# Designing a minibinder against a DUF3572 domain-containing protein

The target is a DUF3572 domain-containing protein from Methylobacteriaceae.

Target sequence: MKGKFTGRHTGRGSNDTSHAENVALAAFNRLIAEPERLAGFLAVTGLRPDTIRQAAAQPGFYAAILDHVSSDEELLLAIAGEIGLDPAEIAAARARLSPEATFEP

Starting binder sequence: SKKEKEKKLYKLLIKVLSLIKKGEIDKAKELLKEIKKEPNGREYLEDILNIVEFAYIMIKRFGSLANEKSKKILKNIEIVKEFIKKLLN

This is the structural model for those sequences.
Amino acid sequence: MKGKFTGRHTGRGSNDTSHAENVALAAFNRLIAEPERLAGFLAVTGLRPDTIRQAAAQPGFYAAILDHVSSDEELLLAIAGEIGLDPAEIAAARARLSPEATFEP
Amino acid sequence: SKKEKEKKLYKLLIKVLSLIKKGEIDKAKELLKEIKKEPNGREYLEDILNIVEFAYIMIKRFGSLANEKSKKILKNIEIVKEFIKKLLN
Repeated sequence: MKGKFTGRHTGRGSNDTSHAENVALAAFNRLIAEPERLAGFLAVTGLRPDTIRQAAAQPGFYAAILDHVSSDEELLLAIAGEIGLDPAEIAAARARLSPEATFEP
Repeated sequence: SKKEKEKKLYKLLIKVLSLIKKGEIDKAKELLKEIKKEPNGREYLEDILNIVEFAYIMIKRFGSLANEKSKKILKNIEIVKEFIKKLLN
């Protein structure tokens, strides 16, 4: 019987995952540098001030950042320009970090 | 209502963070003193402190050392977050 060795990620994208996380962090630093951007992120995600640090430790935090950035075209274009990336690179990072990407048997 | 308190929190947060970013520390301190006097003022200050401390950690841990804006903002955040802690004690 074939064992249920599930949840093993190949690790093939170790550098890709780190890069995607760095993209999310760079985008987040641009979010928190502008007061209205940070407030908008909190309002949309529902993150509470007393749990935000715990939420940041969760597996989906980086994806949530890029989901938020990507949901607003004006924000996406502004952030991409500020961090020196094409919007497509942000989309690629988002896809790499997406919870659906971890759904590979 | 909880929704109205949340909207007010974000309004106050935007004002505090804007003053920090501009380096207007004395104005930020005065605003924080006025927030303390409001109904639910302590809750607002605690929430603002949590967000400001989180922002400090993220900028410090992941900010570029060559980015002079980040260094200035971190110094201003440090002053203001310590002031909020004093108001809460």

All structures and binding outcomes here are computed predictions, with no affinity measurements behind them.

## Around the target's Pro49 and Pro35

Round 1 makes two edits in the binder's third helix, D47H and A55N. Asp47 rests against Pro49 in a target loop, while Ala55 grazes the target's Ile32. Computed binding falls sharply, and the starting design remains the incumbent, the one on which further edits are made. The variant cannot be placed reliably on the target. Either replacing a small acid with a ring or putting a polar amide beside a hydrophobic residue could be responsible.

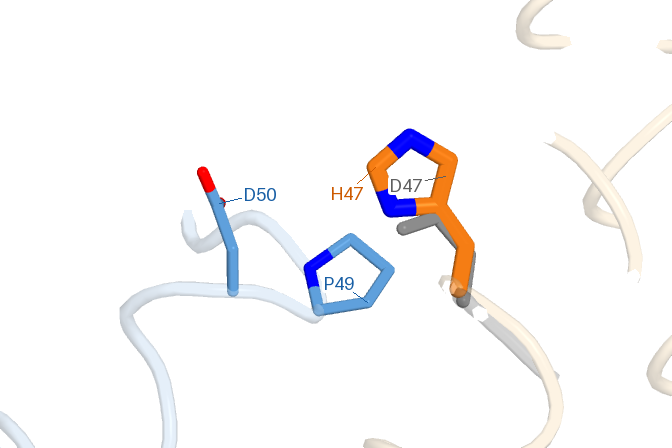
D47H is shown with the old side chain in gray, the new one in orange, and the target's Pro49 and Asp50 in blue. In every panel, a dashed line is a polar contact in that particular model; a bond that most other predictions lack is treated as absent in the text.

Round 2 tries L9E in the first helix, where Leu9 only brushes the target's Pro49. The edit is predicted to destabilize the complex and is dropped. Glu9 keeps that light touch. Elsewhere, the binder's Met58 gains the target's Leu25, but its Tyr10, Ile14 and Ile51 lose the target's Ala43, Glu36 and Leu42, respectively. Exchanging a hydrocarbon for a charge may shift how the helix sits.

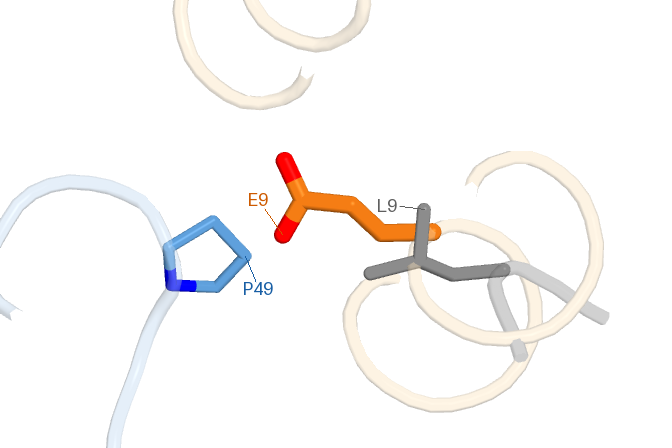
L9E is shown beside the target's Pro49.

In round 3, S18T adds a methyl group to a serine at the edge of the target's Pro35. Computed binding goes up, and the variant becomes the incumbent. Thr18 touches the proline just as lightly, so the contacts do not explain the gain.

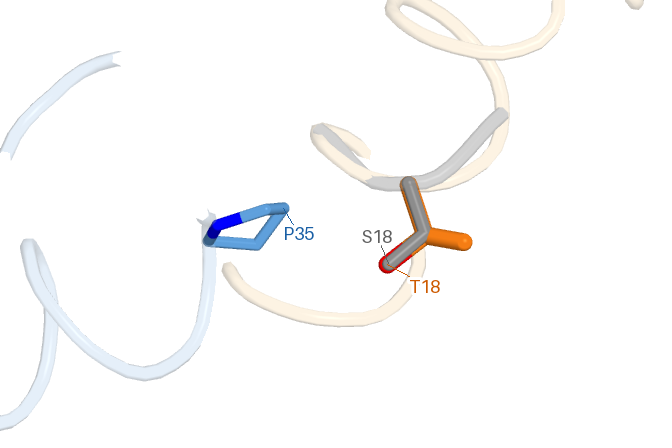
S18T appears next to the target's Pro35.

## The hydrophobic center and its flanking salt bridges

Round 4 combines I51F and E53Y. The binder's Ile51 lies against the target's Leu42 and Pro49, and its Glu53 forms a salt bridge with the target's Arg53. The pair is predicted to destabilize the complex severely and is discarded. No dependable bound arrangement emerges. Phenylalanine may be too bulky for its site, and tyrosine lacks the charge that complements arginine, but the two effects cannot be separated.

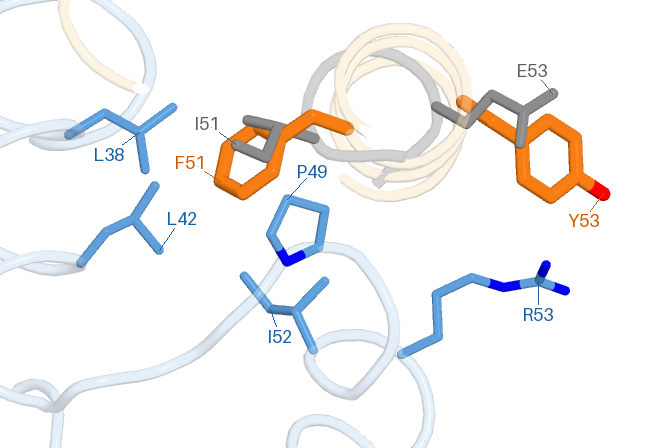
I51F and E53Y are shown among the target's Leu38, Leu42, Pro49, Ile52 and Arg53.

Round 5 pairs K21H with D47S. The binder's Lys21 makes a salt bridge to the target's Glu34 and a hydrogen bond to the backbone of the neighboring Ala33; the binder's Asp47 meets the target's Pro49. Computed binding drops steeply, so the incumbent stays. The variant's position on the target is uncertain. A shorter, mostly neutral histidine may fail to replace the lysine's bonds, or serine may be a poor substitute for the aspartate.

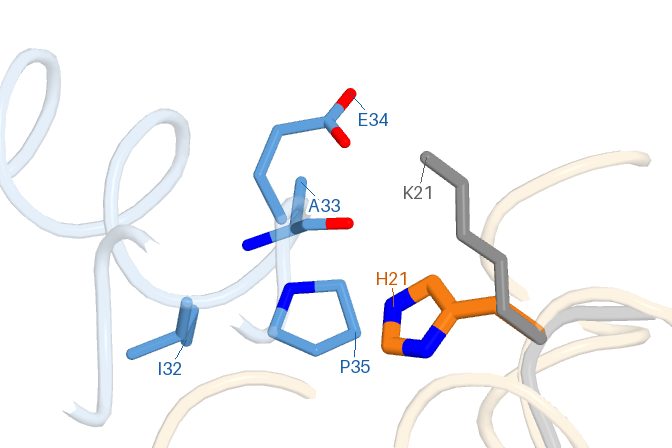
K21H, with the variant laid onto the earlier design's pose, is shown near the target's Ile32, Ala33, Glu34 and Pro35.

Round 6 makes the single edit F54K. The ring of Phe54 nestles among the target's Phe28, Ile52, Arg53 and Ala56. The result is a large predicted destabilization, and phenylalanine is retained. There is no trustworthy model of the new contacts, but the likely cost is twofold: aromatic packing disappears, and a positive charge enters a largely nonpolar site beside an arginine.

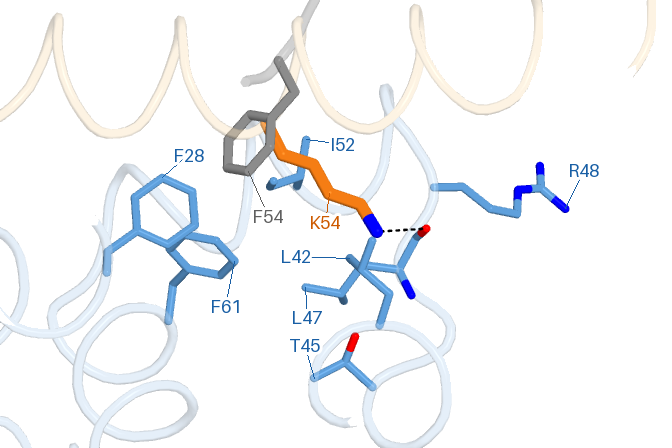
F54K is shown with target residues including Phe28, Leu42, Ile52 and Phe61.

Round 7 neutralizes two binder acids with D47T and E53Q. Asp47 contacts the target's Pro49, and Glu53 pairs with the target's Arg53. Computed binding goes far down, and neither edit is kept. Again no clear binding geometry is found. Glutamine has about the shape of glutamate but cannot form its salt bridge, so lost charge is a plausible cause, at either position or both.

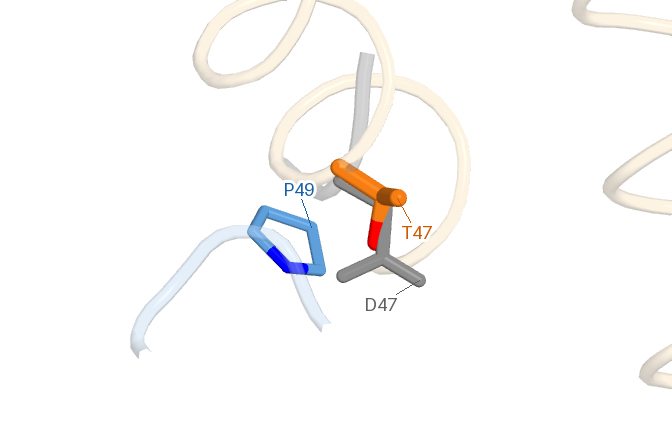
D47T is drawn alongside the target's Pro49.

Round 8 shortens two side chains through I14V and E53D. Ile14 spans the target's Pro35, Glu36 and Ala39, while Glu53 holds the salt bridge to the target's Arg53. Together the edits are predicted to stabilize the complex, and both enter the incumbent. Asp53 preserves the bridge, and Val14 still meets the target's Pro35 and Glu36, although both it and the binder's Tyr10 lose their packing against the target's Ala39. The shorter residues may fit with less strain while keeping the same chemistry, but neither can be credited alone.

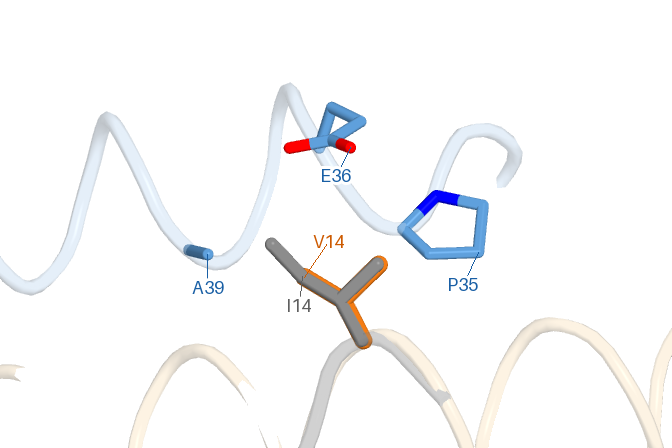
I14V is shown facing the target's Pro35, Glu36 and Ala39.

Round 9 introduces I51M and F62Q. Ile51 sits on the target's Leu42 and Pro49; Phe62 leans on the target's Leu25 and hydrogen-bonds through its backbone to the target's Asn29. Computed binding declines heavily, and the pair is rejected. Yet contacts are added: Met51 also reaches the target's Ile52, Gln62 packs against both of its predecessor's partners and bonds to the asparagine, and the binder's Glu6 gains a salt bridge to the target's Arg48. These changes leave the loss unexplained, though ordering two flexible side chains may be costly.

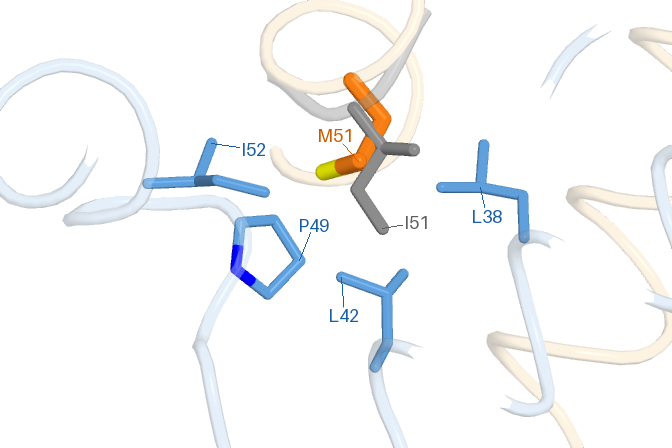
I51M appears among the target's Leu38, Leu42, Pro49 and Ile52.

## The first helix and the rim of the interface

Round 10 applies V14L to the valine lying against the target's Pro35 and Glu36. This edit is predicted to destabilize the complex greatly, so valine stays. Leu14 has the same partners, and the binder's Leu17 even gains the target's Leu38. Shape is a possible explanation: valine and the original isoleucine both branch at the beta carbon, next to the backbone, whereas leucine carries its fork farther out.

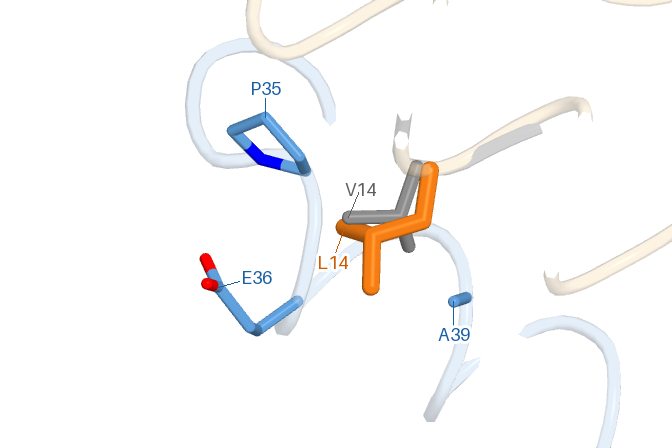
V14L is drawn with the target's Pro35, Glu36 and Ala39.

In round 11, Y10F removes the hydroxyl from a tyrosine that covers the target's Leu42 and Ala43. Computed binding is essentially unchanged, and the incumbent keeps Tyr10. Phe10 retains both contacts and adds the target's Ala39, suggesting that the ring does the useful work on this nonpolar patch.

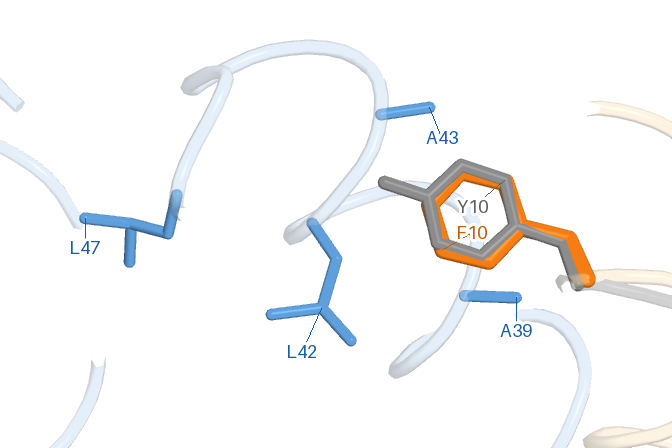
Y10F is shown near the target's Ala39, Leu42, Ala43 and Leu47.

Round 12 tests F62H, where Phe62 touches the target's Leu25 and makes a backbone hydrogen bond to the target's Asn29. The edit is predicted neither to stabilize nor to destabilize the complex appreciably, and it is not adopted. His62 reproduces both interactions, so this site appears not to require a strongly hydrophobic ring.

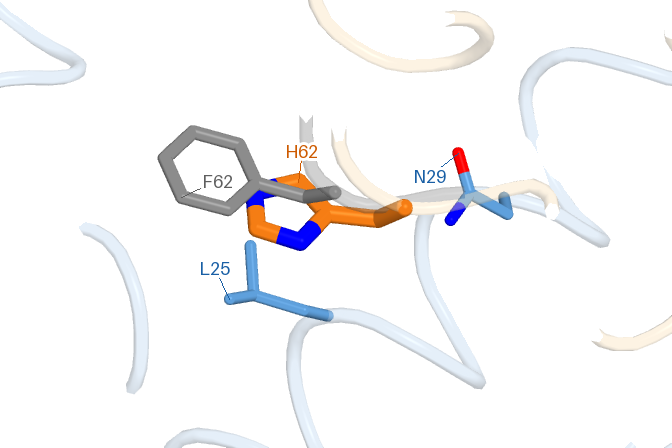
F62H appears beside the target's Leu25 and Asn29.

Round 13 brings E6R and I57M. In the incumbent, Glu6 has no lasting contact with the target, and Ile57 only skims the target's Arg53. Computed binding rises, and both edits are carried forward. Arg6 now brushes the target loop at Gly46, Leu47 and Arg48, while Met57 remains as marginal as the isoleucine. Arginine's reach or methionine's greater helix-forming tendency might help, but such faint contacts do not settle the matter.

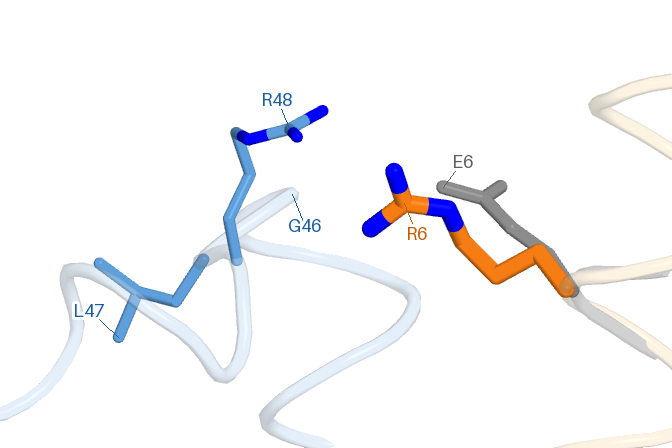
E6R is shown by the target's Gly46, Leu47 and Arg48.

## The binding face of the third helix

Round 14 combines F54V and R61T. Phe54 is surrounded by the target's Phe28, Ile52, Arg53, Ala56 and Phe61, whereas the binder's Arg61 has no consistent partner. The edits are predicted to destabilize the complex and are set aside. Val54 loses both aromatic neighbors, and Thr61 just reaches the target's Leu25. Among other adjustments, the binder's Met58 picks up the target's Phe61. As with lysine at position 54, the missing ring probably matters, although the second edit may contribute.

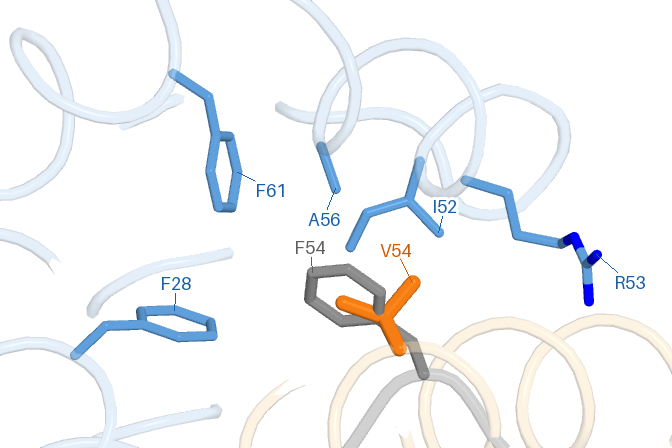
F54V is shown among the target's Phe28, Ile52, Arg53, Ala56 and Phe61.

Round 15 exchanges isomers with I51L, at the binder residue resting on the target's Leu42 and Pro49. Computed binding plunges, and the incumbent stands. Leu51 has the same partners, so the contacts offer no explanation. Since size and hydrophobicity hardly change, the site seems to select isoleucine's particular shape, which would also fit the losses in the rounds containing I51F and I51M.

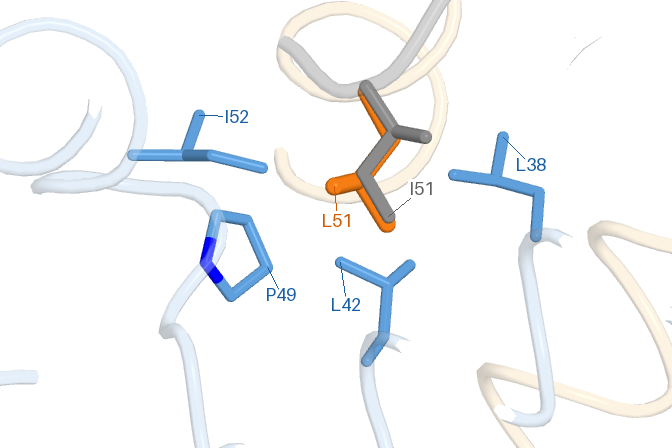
I51L is drawn with the target's Leu38, Leu42, Pro49 and Ile52.

Round 16 joins D47T to F62L. Asp47 lies against the target's Pro49, and Phe62 against the target's Leu25. A severe destabilization is predicted, and both edits are dropped. The binder has no well-defined placement, as in every round that replaces Asp47. That pattern suggests a role for the aspartate beyond its modest packing, though it is never edited alone.

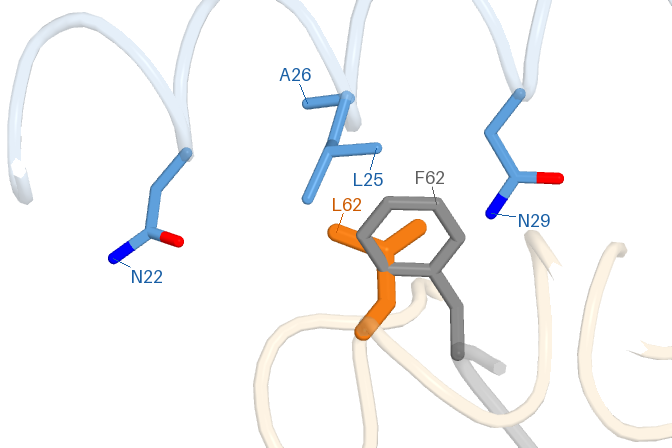
F62L appears near the target's Asn22, Leu25, Ala26 and Asn29.

## Packing across both binder helices

Round 17 makes K21L and F62A. Lys21 bonds to the target's Ala33 backbone and pairs with the target's Glu34, while Phe62 contacts the target's Leu25. Computed binding goes up, making this variant the incumbent. Leu21 trades the polar bonds for packing against the target's Ala33 and Pro35, and Ala62 keeps only glancing contacts. The binder's Tyr10, Ala55 and Met58 also settle onto the target's Ala39, Ile32 and Phe61, respectively. Exposed salt bridges often contribute little because water competes for the charges, so closer nonpolar packing may outweigh the loss. The gain belongs to the two edits jointly.

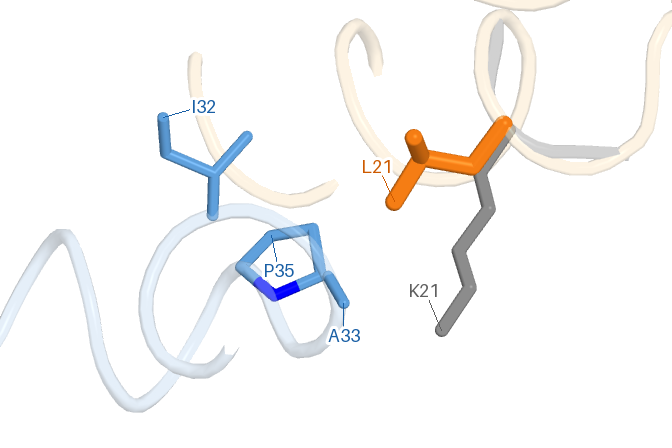
K21L, with the old binder laid onto the new pose, is shown beside the target's Ile32, Ala33 and Pro35.

Round 18 tries Y10N with I51V. Tyr10 covers the target's Ala39, Leu42 and Ala43, and Ile51 meets the target's Leu42 and Pro49. The pair is predicted to destabilize the complex and is not kept. Val51 retains its partners, but Asn10 merely grazes the two alanines. The binder's Arg6 gains a hydrogen bond to the target's Leu42 backbone, while the binder's Arg61 loses one to the target's Tyr62. Reduced hydrophobic coverage, from either edit or both, is the likely cause.

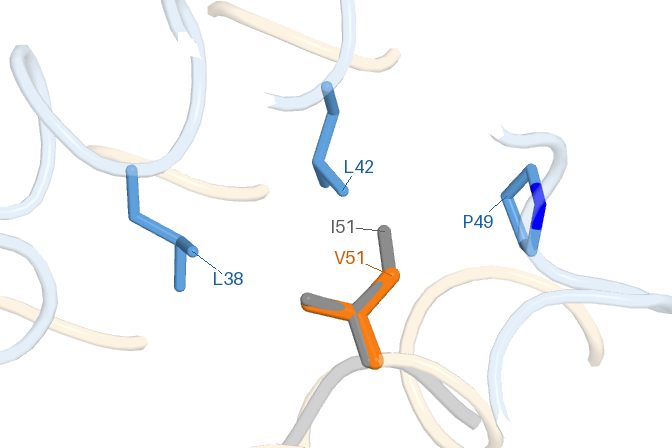
I51V is shown with the target's Leu38, Leu42 and Pro49.

Round 19 introduces N50D and L65A. Asn50 touches the target's Pro49, and Leu65, in a binder loop, makes no persistent contact with the target. Computed binding holds about level, leaving the incumbent in place. Asp50 still meets the proline and Ala65 remains unengaged, which suggests that position 50 tolerates a charge on a side chain of similar shape.

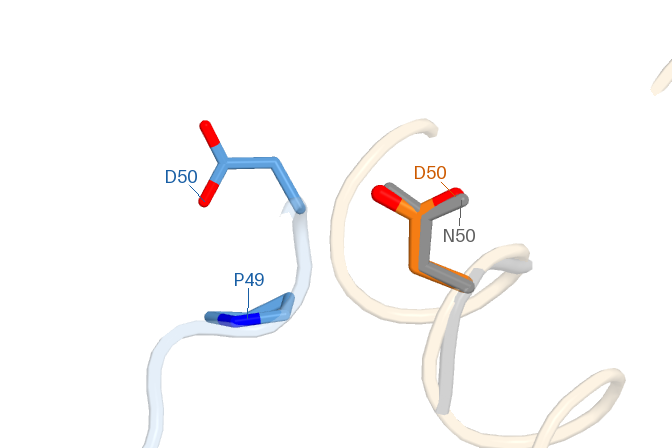
N50D appears next to the target's Pro49 and Asp50.

## The interface as a whole

The best design is the incumbent from round 17, carrying E6R, I14V, S18T, K21L, E53D, I57M and F62A. Its computed binding is far above that of the starting design, and its interface is modelled with confidence.

Final binder sequence: SKKEKRKKLYKLLVKVLTLILKGEIDKAKELLKEIKKEPNGREYLEDILNIVDFAYMMIKRAGSLANEKSKKILKNIEIVKEFIKKLLN

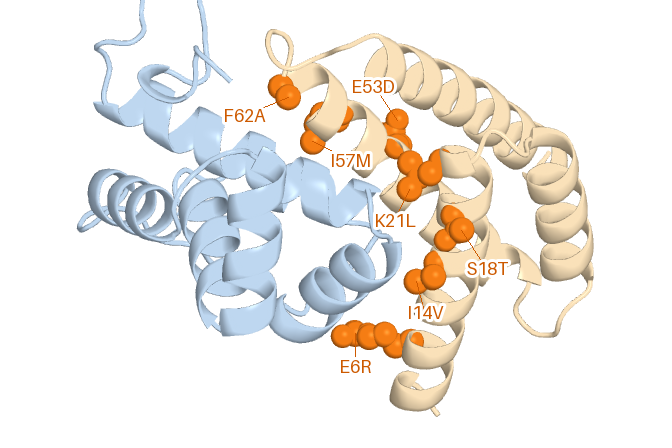
The final complex is shown with the target in pale blue, the binder in pale orange, and the side chains that differ from the start as orange spheres.

The predictions favor a closely fitted hydrophobic center on the binder's third helix. Position 54 calls for phenylalanine, whose ring reaches the target's Phe28, Ile52, Ala56 and Phe61, and position 51 for isoleucine against the target's Leu42 and Pro49. The binder's Ala55, Met58 and Ile59 extend this surface over the target's Phe28, Ile32 and Phe61, and the binder's Arg61 adds hydrogen bonds at the edge. Acids are favored at position 47 and at position 53, opposite the target's Arg53, although that evidence comes from paired edits.

On the first helix, the predictions favor an aromatic ring at position 10, a compact beta-branched residue at 14 and threonine at 18, with the binder's Leu17 and Leu21 lying against the target's Pro35. Binder positions 50 and 62 appear more tolerant. The changes to avoid are lysine or a small residue at 54, leucine at 14, glutamate at 9, removal of the acids at 47 and 53, and even conservative replacement of Ile51.